Side-chain replacements in an antibody Fv against Ten1

The target was protein Ten1 from Schizosaccharomyces pombe: MDSAKLIFINQINDCKDGQKLRFLGCVQSYKNGILRLIDGSSSVTCDVTVVLPDVSIQKHEWLNIVGRKRQDGIVDVLLIRSAVGINLPRYRQMVSERQKCD

The starting Fv, numbered sequentially along each chain, was: VH: QVQLQQSGPRLVRPSQTLSLTCAISGDSISSDDIYWSWIRQSPSRGLEWLGRTFYIDDFYNDYAVSVKSRITVNPDTSRNQFTLQLNSVTPEDTALYYCARAKYTSEGSLIPFQYWGQGTLVTVSS VL: QSALTQPASVSGSPGQSITISCTGTSSEIGNRNYVSWYQQHPDKAPKVLLYEVSKRPSGVSSRFSGSKSGNTASLTISGLQAEDQADYHCSSLVHNKGWVFGGGTKLTVL

All structures and outcomes described here were predicted by computation, and none was measured.

Mutant 1. Replacing heavy aspartate 32 with isoleucine and light tyrosine 34 with serine left predicted affinity about level with the starting design, which remained the baseline. Heavy Ile32 gave up a salt bridge to target Lys20 but also removed a negative charge from beside target Asp2, so loss and relief may have cancelled. The small light Ser34 scarcely reached target Thr49, where the tyrosine had rested.

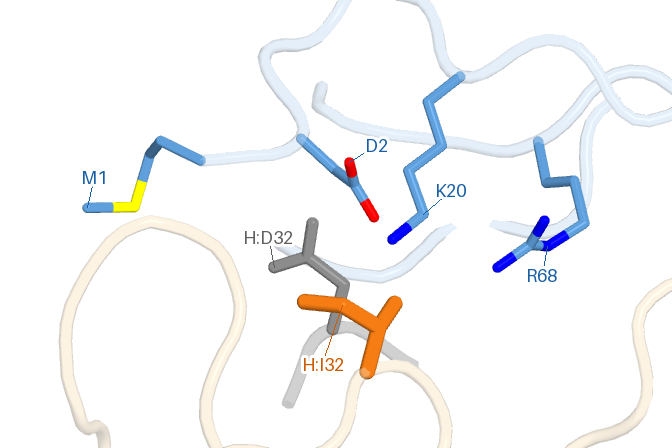
Heavy aspartate 32 to isoleucine near target Met1, Asp2, Lys20 and Arg68, with the old side chain gray, the new one orange and target residues blue. Each close-up shows one of several predicted models, with close polar atoms joined by dashes; the text counts only contacts that most of the models share.

Mutant 2. Heavy serine 106 to threonine with light leucine 93 to threonine made no appreciable difference to the modelled interface, and neither was kept. Heavy residue 106 stayed at the margin, near target Gly18. Light Leu93 had lain against target Thr49, Val50 and Leu52, whereas the shorter threonine retained only Thr49, at no evident net cost.

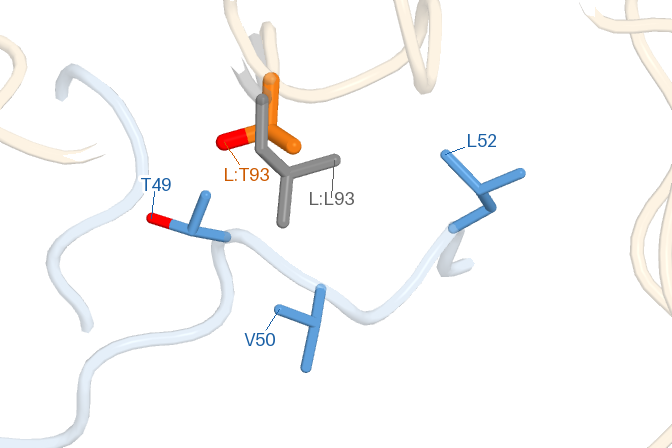
Light leucine 93 to threonine, with target Thr49, Val50 and Leu52.

Mutant 3. Heavy lysine 103 to valine, heavy glutamate 107 to serine and light histidine 95 to phenylalanine left predicted affinity essentially unchanged, so the baseline stood. Neither heavy position engaged the target consistently. Light Phe95 could not make the histidine's hydrogen bond to target Tyr30, but it still lay against Tyr30 and Val48 and reached Pro53, which may have compensated.

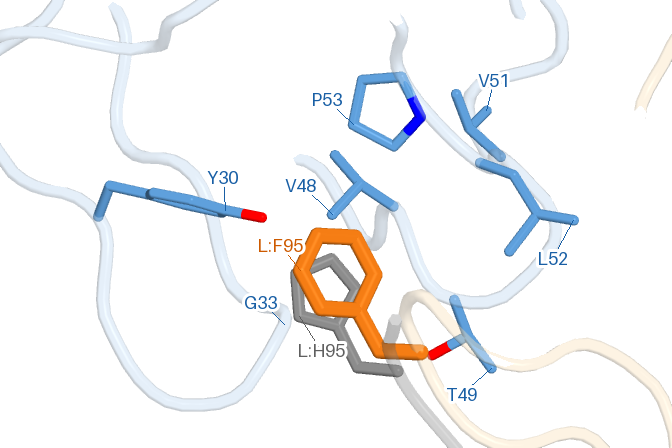
Light histidine 95 to phenylalanine among target residues including Tyr30, Val48 and Pro53.

Mutant 4. With light arginine 32 to glutamine and light histidine 95 to phenylalanine, predicted affinity probably fell, and the pair was dropped. Light Arg32 had hydrogen-bonded to target Thr49 and the backbone of Asn32, and the shorter glutamine made neither bond. Because the phenylalanine had been tolerated in mutant 3, losing the arginine seemed the likelier cause.

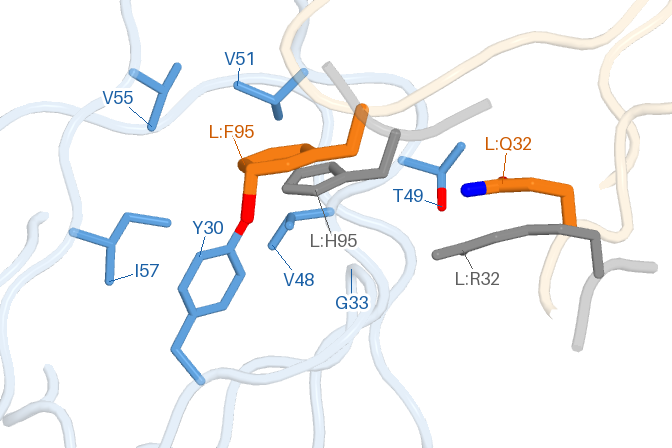
Light histidine 95 to phenylalanine and arginine 32 to glutamine, near target Tyr30, Gly33, Val48 and Thr49.

Mutant 5. Heavy tyrosine 104 to tryptophan with light asparagine 96 to glycine was predicted to stabilize the complex greatly, and this became the baseline. Heavy Trp104 kept the tyrosine's contacts with target Val50, Asp76 and Leu78 and extended to Arg68. The broader indole plausibly covered this mixed nonpolar and charged patch more fully. Light Tyr34 also gained a hydrogen bond to target Asp76, while light residue 96 only grazed the target before and after. The contacts pointed toward the tryptophan, although it was not tested alone.

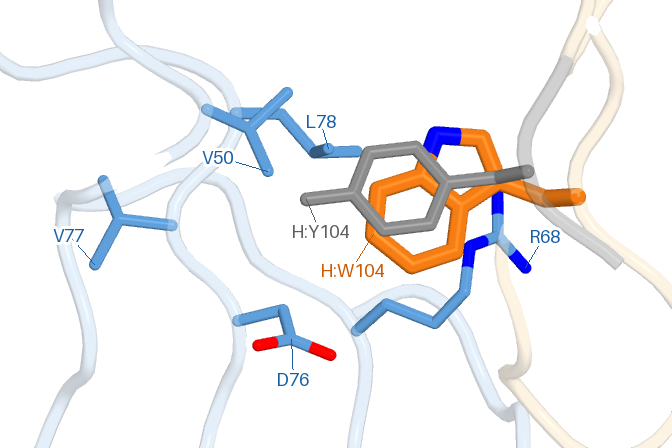
Heavy tyrosine 104 to tryptophan, with target Val50, Arg68, Asp76, Val77 and Leu78.

Mutant 6. On changing heavy isoleucine 29 to valine, heavy glutamate 107 to glutamine and light asparagine 31 to aspartate, predicted affinity rose, and all three entered the baseline. Heavy residue 107 only skirted target Asp17 and Gly18, and the other two made no consistent contact. Light Arg32 newly leaned on target Asp47, but the contacts did not show which replacement mattered.

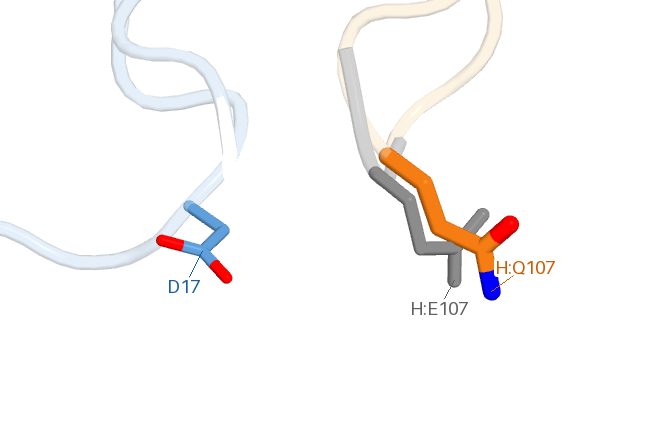
Heavy glutamate 107 to glutamine beside target Asp17.

Mutant 7. Heavy phenylalanine 59 to tryptophan, alanine 102 to serine and lysine 103 to arginine probably destabilized the modelled complex and were discarded. None of these positions held a contact with the target before or after. Light Arg32 lost its hold on target Ile34 and its salt bridge to Asp47, suggesting an indirect effect through loop positioning.

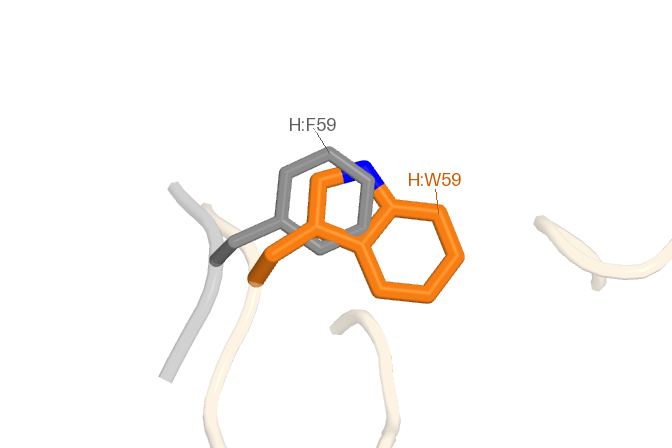
Heavy phenylalanine 59 to tryptophan, with no target residue near enough to draw.

Mutant 8. With heavy glutamine 114 to aspartate and light tryptophan 99 to tyrosine, the modelled interface improved slightly, and both were carried into the baseline. Each lay in the third hypervariable loop of its chain without steadily meeting the target. No contacts changed elsewhere, so the small gain went unexplained.

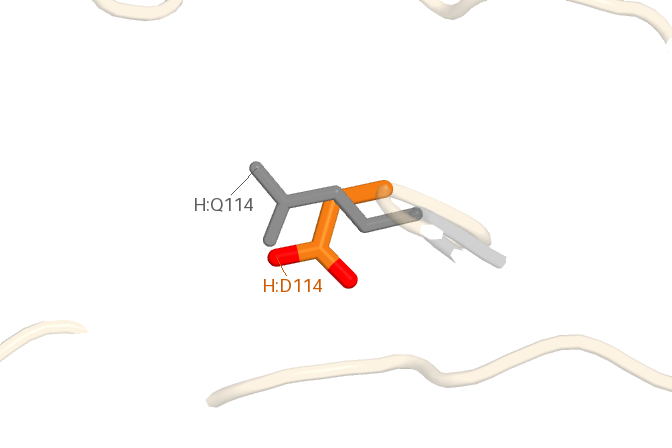
Heavy glutamine 114 to aspartate, too far from the target for any of its residues to appear.

Mutant 9. Reverting heavy glutamine 107 to glutamate and light glycine 96 to asparagine held predicted affinity steady, and the baseline was retained. Both positions remained peripheral, and heavy Lys68 gained a salt bridge to target Asp54. This suggested that neither light Gly96 nor heavy Gln107 had driven the gains in mutants 5 and 6.

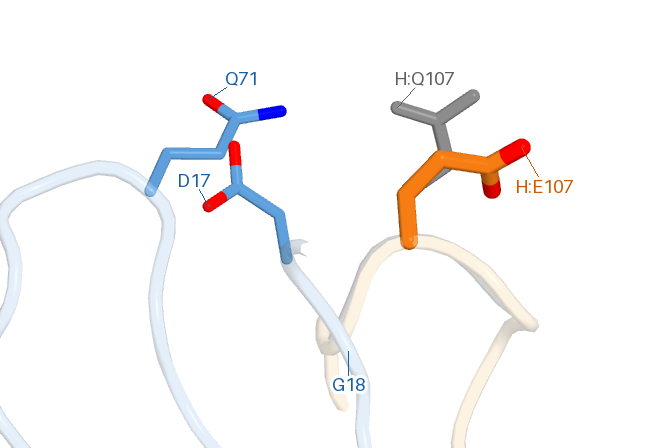
Heavy glutamine 107 to glutamate near target Asp17, Gly18 and Gln71.

Mutant 10. Heavy lysine 103 to arginine with light glycine 96 to asparagine was predicted neither to stabilize nor to destabilize the complex, and was not adopted. Heavy Arg103 found no lasting partner on the target, and light Asn96 merely brushed target Leu52 and Pro53. Both side chains seemed too little engaged to matter much.

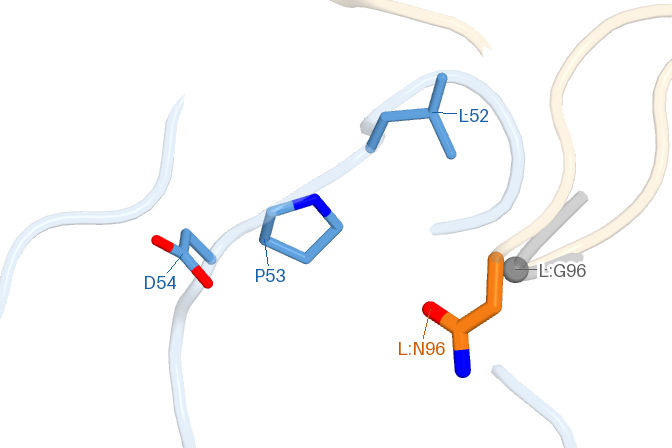
Light glycine 96 to asparagine, with target Leu52, Pro53 and Asp54.

Mutant 11. After heavy tyrosine 60 to asparagine and light glycine 98 to serine, the modelled interface deteriorated, and the baseline stood. Heavy Tyr60 had laid its ring against target Leu79 and hydrogen-bonded to Arg81, whereas asparagine hardly reached either. Light residue 98 only skimmed target Leu52 in both forms, so the missing tyrosine was the more plausible explanation.

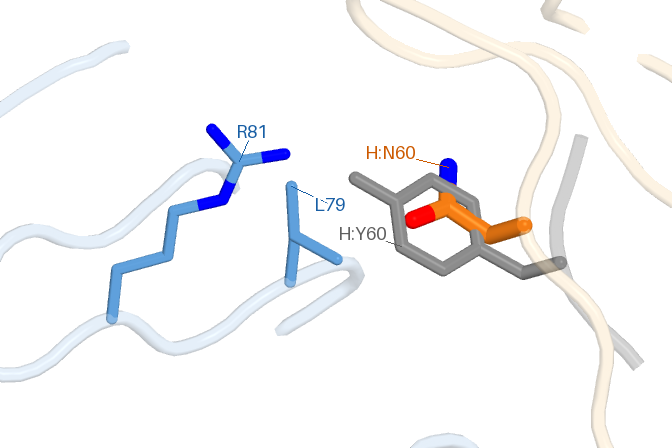
Heavy tyrosine 60 to asparagine beside target Leu79 and Arg81.

Mutant 12. Heavy glutamine 107 to tyrosine, light aspartate 31 to glycine and light valine 35 to phenylalanine produced a slight fall in predicted affinity and were set aside. Neither new ring found a substantial contact. In this baseline light Asp31 hydrogen-bonded to target Asn32; glycine lost that bond, and neighboring light Arg32 drew away from target Ile34 and Asp47. A looser first light-chain loop could have accounted for the decline.

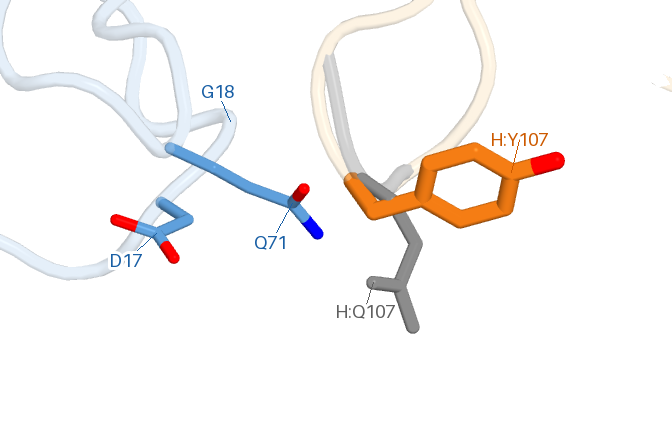
Heavy glutamine 107 to tyrosine, with target Asp17, Gly18 and Gln71.

Mutant 13. Heavy arginine 52 to methionine and aspartate 57 to tyrosine left predicted affinity much as it was and were not kept. The methionine lost the arginine's hydrogen bond to the target Val50 backbone and its contact with Leu52. The tyrosine traded a salt bridge to target Arg81 for a hydrogen bond to the Ala4 backbone. New contacts from heavy Phe54 and Asp62 around target Val51 may have offset the losses.

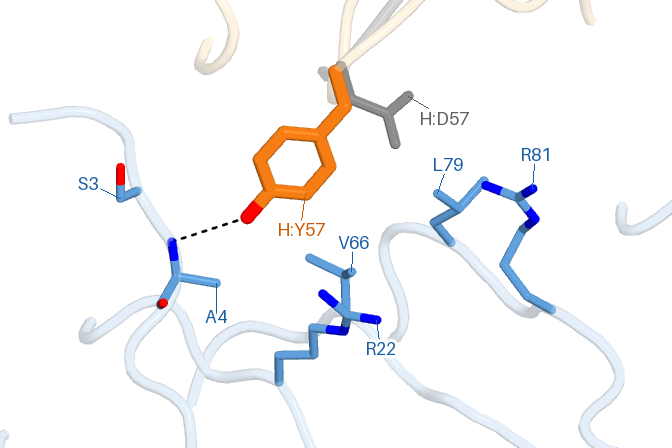
Heavy aspartate 57 to tyrosine among target residues including Ala4, Arg22, Leu79 and Arg81.

Mutant 14. With heavy isoleucine 56 to leucine and light tyrosine 34 to glutamate, predicted affinity fell sharply, and both were rejected. Heavy Leu56 preserved the nonpolar contacts with target Leu78 and Leu79. Light Glu34 still met target Thr49 but lost Val50 and the hydrogen bond to Asp76, while heavy Trp104 parted from target Arg68 and Asp76. A carboxylate near that aspartate probably repelled it. That would fit the tolerance of neutral serine in mutant 1, although the tyrosine's hydrogen bond had not yet formed then.

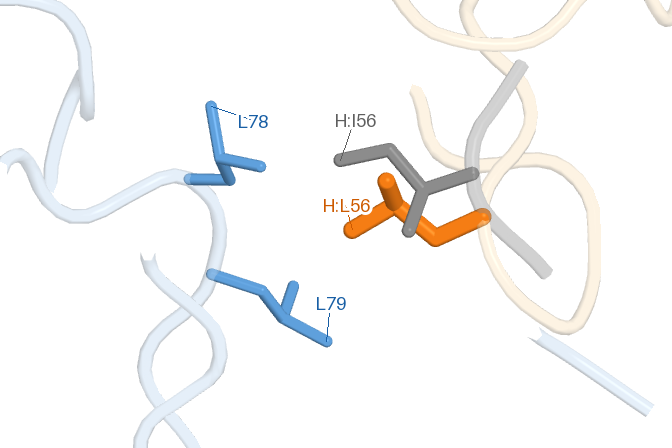
Heavy isoleucine 56 to leucine beside target Leu78 and Leu79.

Mutant 15. Light arginine 32 to leucine with light lysine 97 to valine was predicted to destabilize the complex and went no further. Light Arg32 had combined a salt bridge to target Asp47, hydrogen bonds to Thr49 and the Asn32 backbone, and contact with Ile34. Leucine's side chain could supply none of the polar bonds, and light Val97 only grazed target Leu52. As in mutant 4, the arginine's reach and charge appeared to be missed.

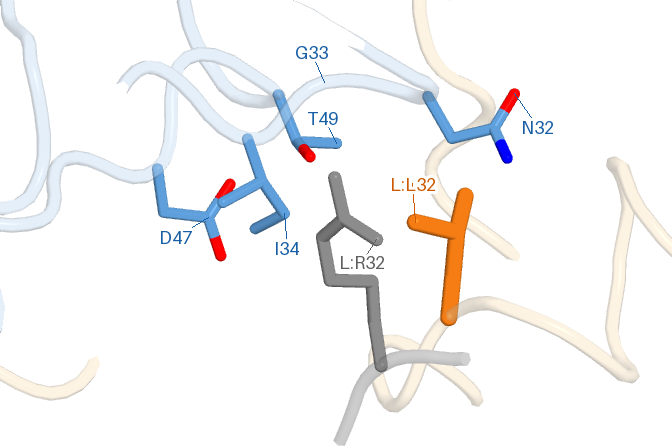
Light arginine 32 to leucine, with target Asn32, Gly33, Ile34, Asp47 and Thr49.

Mutant 16. Light leucine 93 to threonine and histidine 95 to leucine made the modelled interface deteriorate severely, leaving the baseline in place. The Fv could not be placed reliably on the target, so its new contacts were unknown. In the baseline, light Leu93 had covered target Thr49 and Val50, and light His95 had hydrogen-bonded to target Asp54 and the Gly33 backbone. Threonine 93 and phenylalanine 95 had each been tolerated in the starting light chain, so the cause may have been the loss of a ring at 95, the combination, or the changed background.

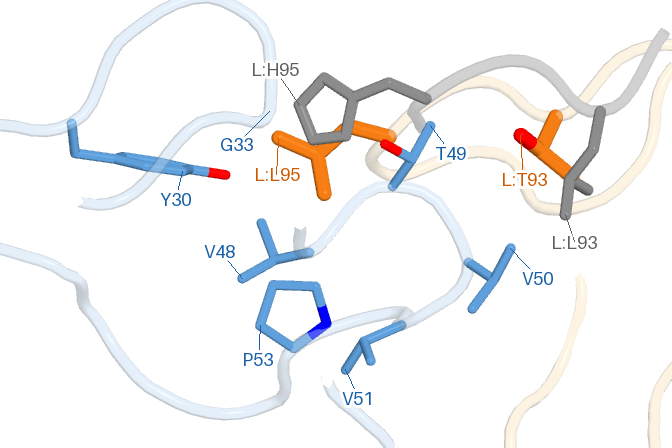
Light histidine 95 to leucine and leucine 93 to threonine, with target residues including Tyr30, Gly33, Thr49 and Val50.

Mutant 17. Heavy alanine 102 to aspartate, heavy glutamine 107 to glutamate and light glycine 96 to asparagine brought no clear change in predicted affinity and were not retained. Heavy Asp102 made no regular contact, heavy Glu107 stayed at the fringe by target Asp17 and Gly18, and light Asn96 brushed target Leu52 and Pro53. The rim again appeared permissive.

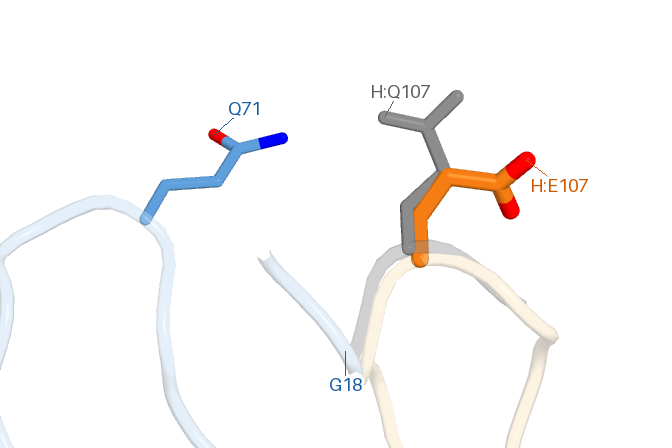
Heavy glutamine 107 to glutamate near target Gly18 and Gln71.

The best design overall was mutant 8, with predicted affinity far above that of the start. It carried heavy Val29, Trp104, Gln107 and Asp114, and light Asp31, Gly96 and Tyr99.

Its sequence was: VH: QVQLQQSGPRLVRPSQTLSLTCAISGDSVSSDDIYWSWIRQSPSRGLEWLGRTFYIDDFYNDYAVSVKSRITVNPDTSRNQFTLQLNSVTPEDTALYYCARAKWTSQGSLIPFDYWGQGTLVTVSS VL: QSALTQPASVSGSPGQSITISCTGTSSEIGDRNYVSWYQQHPDKAPKVLLYEVSKRPSGVSSRFSGSKSGNTASLTISGLQAEDQADYHCSSLVHGKGYVFGGGTKLTVL

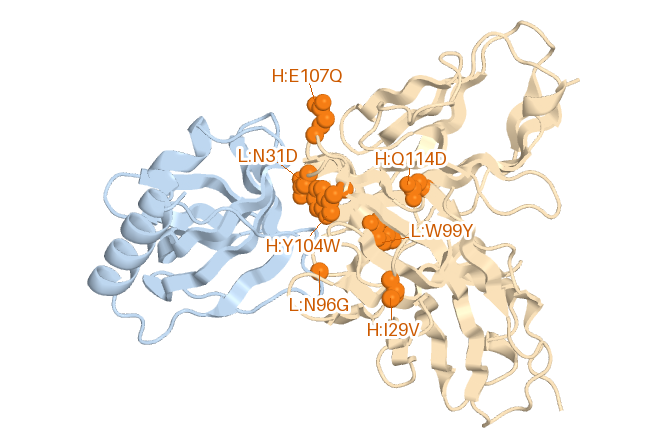
The whole final complex, with the target pale blue, the binder pale orange and side chains that differ from the start as orange spheres.

The predictions favored aromatic cover over target Val50, Leu78 and Leu79, secured by nearby polar bonds. That meant a broad ring such as tryptophan at heavy 104, tyrosine at light 34 bonding to target Asp76, and tyrosine at heavy 60 bonding to target Arg81, with aliphatic side chains at heavy 56 and light 93 alongside. They also favored arginine at light 32, facing target Asp47 and Thr49, and a ring such as histidine at light 95. Heavy Asp32, Asp33 and Asp57 paired with basic target residues, although the first and last could be replaced in combinations without net loss, and heavy 107 and light 96 seemed undemanding. With the caution that every replacement was tested in company, the predictions argued against an acid at light 34, a short side chain at heavy 60, an uncharged residue at light 32, and giving up light Leu93 and His95 together.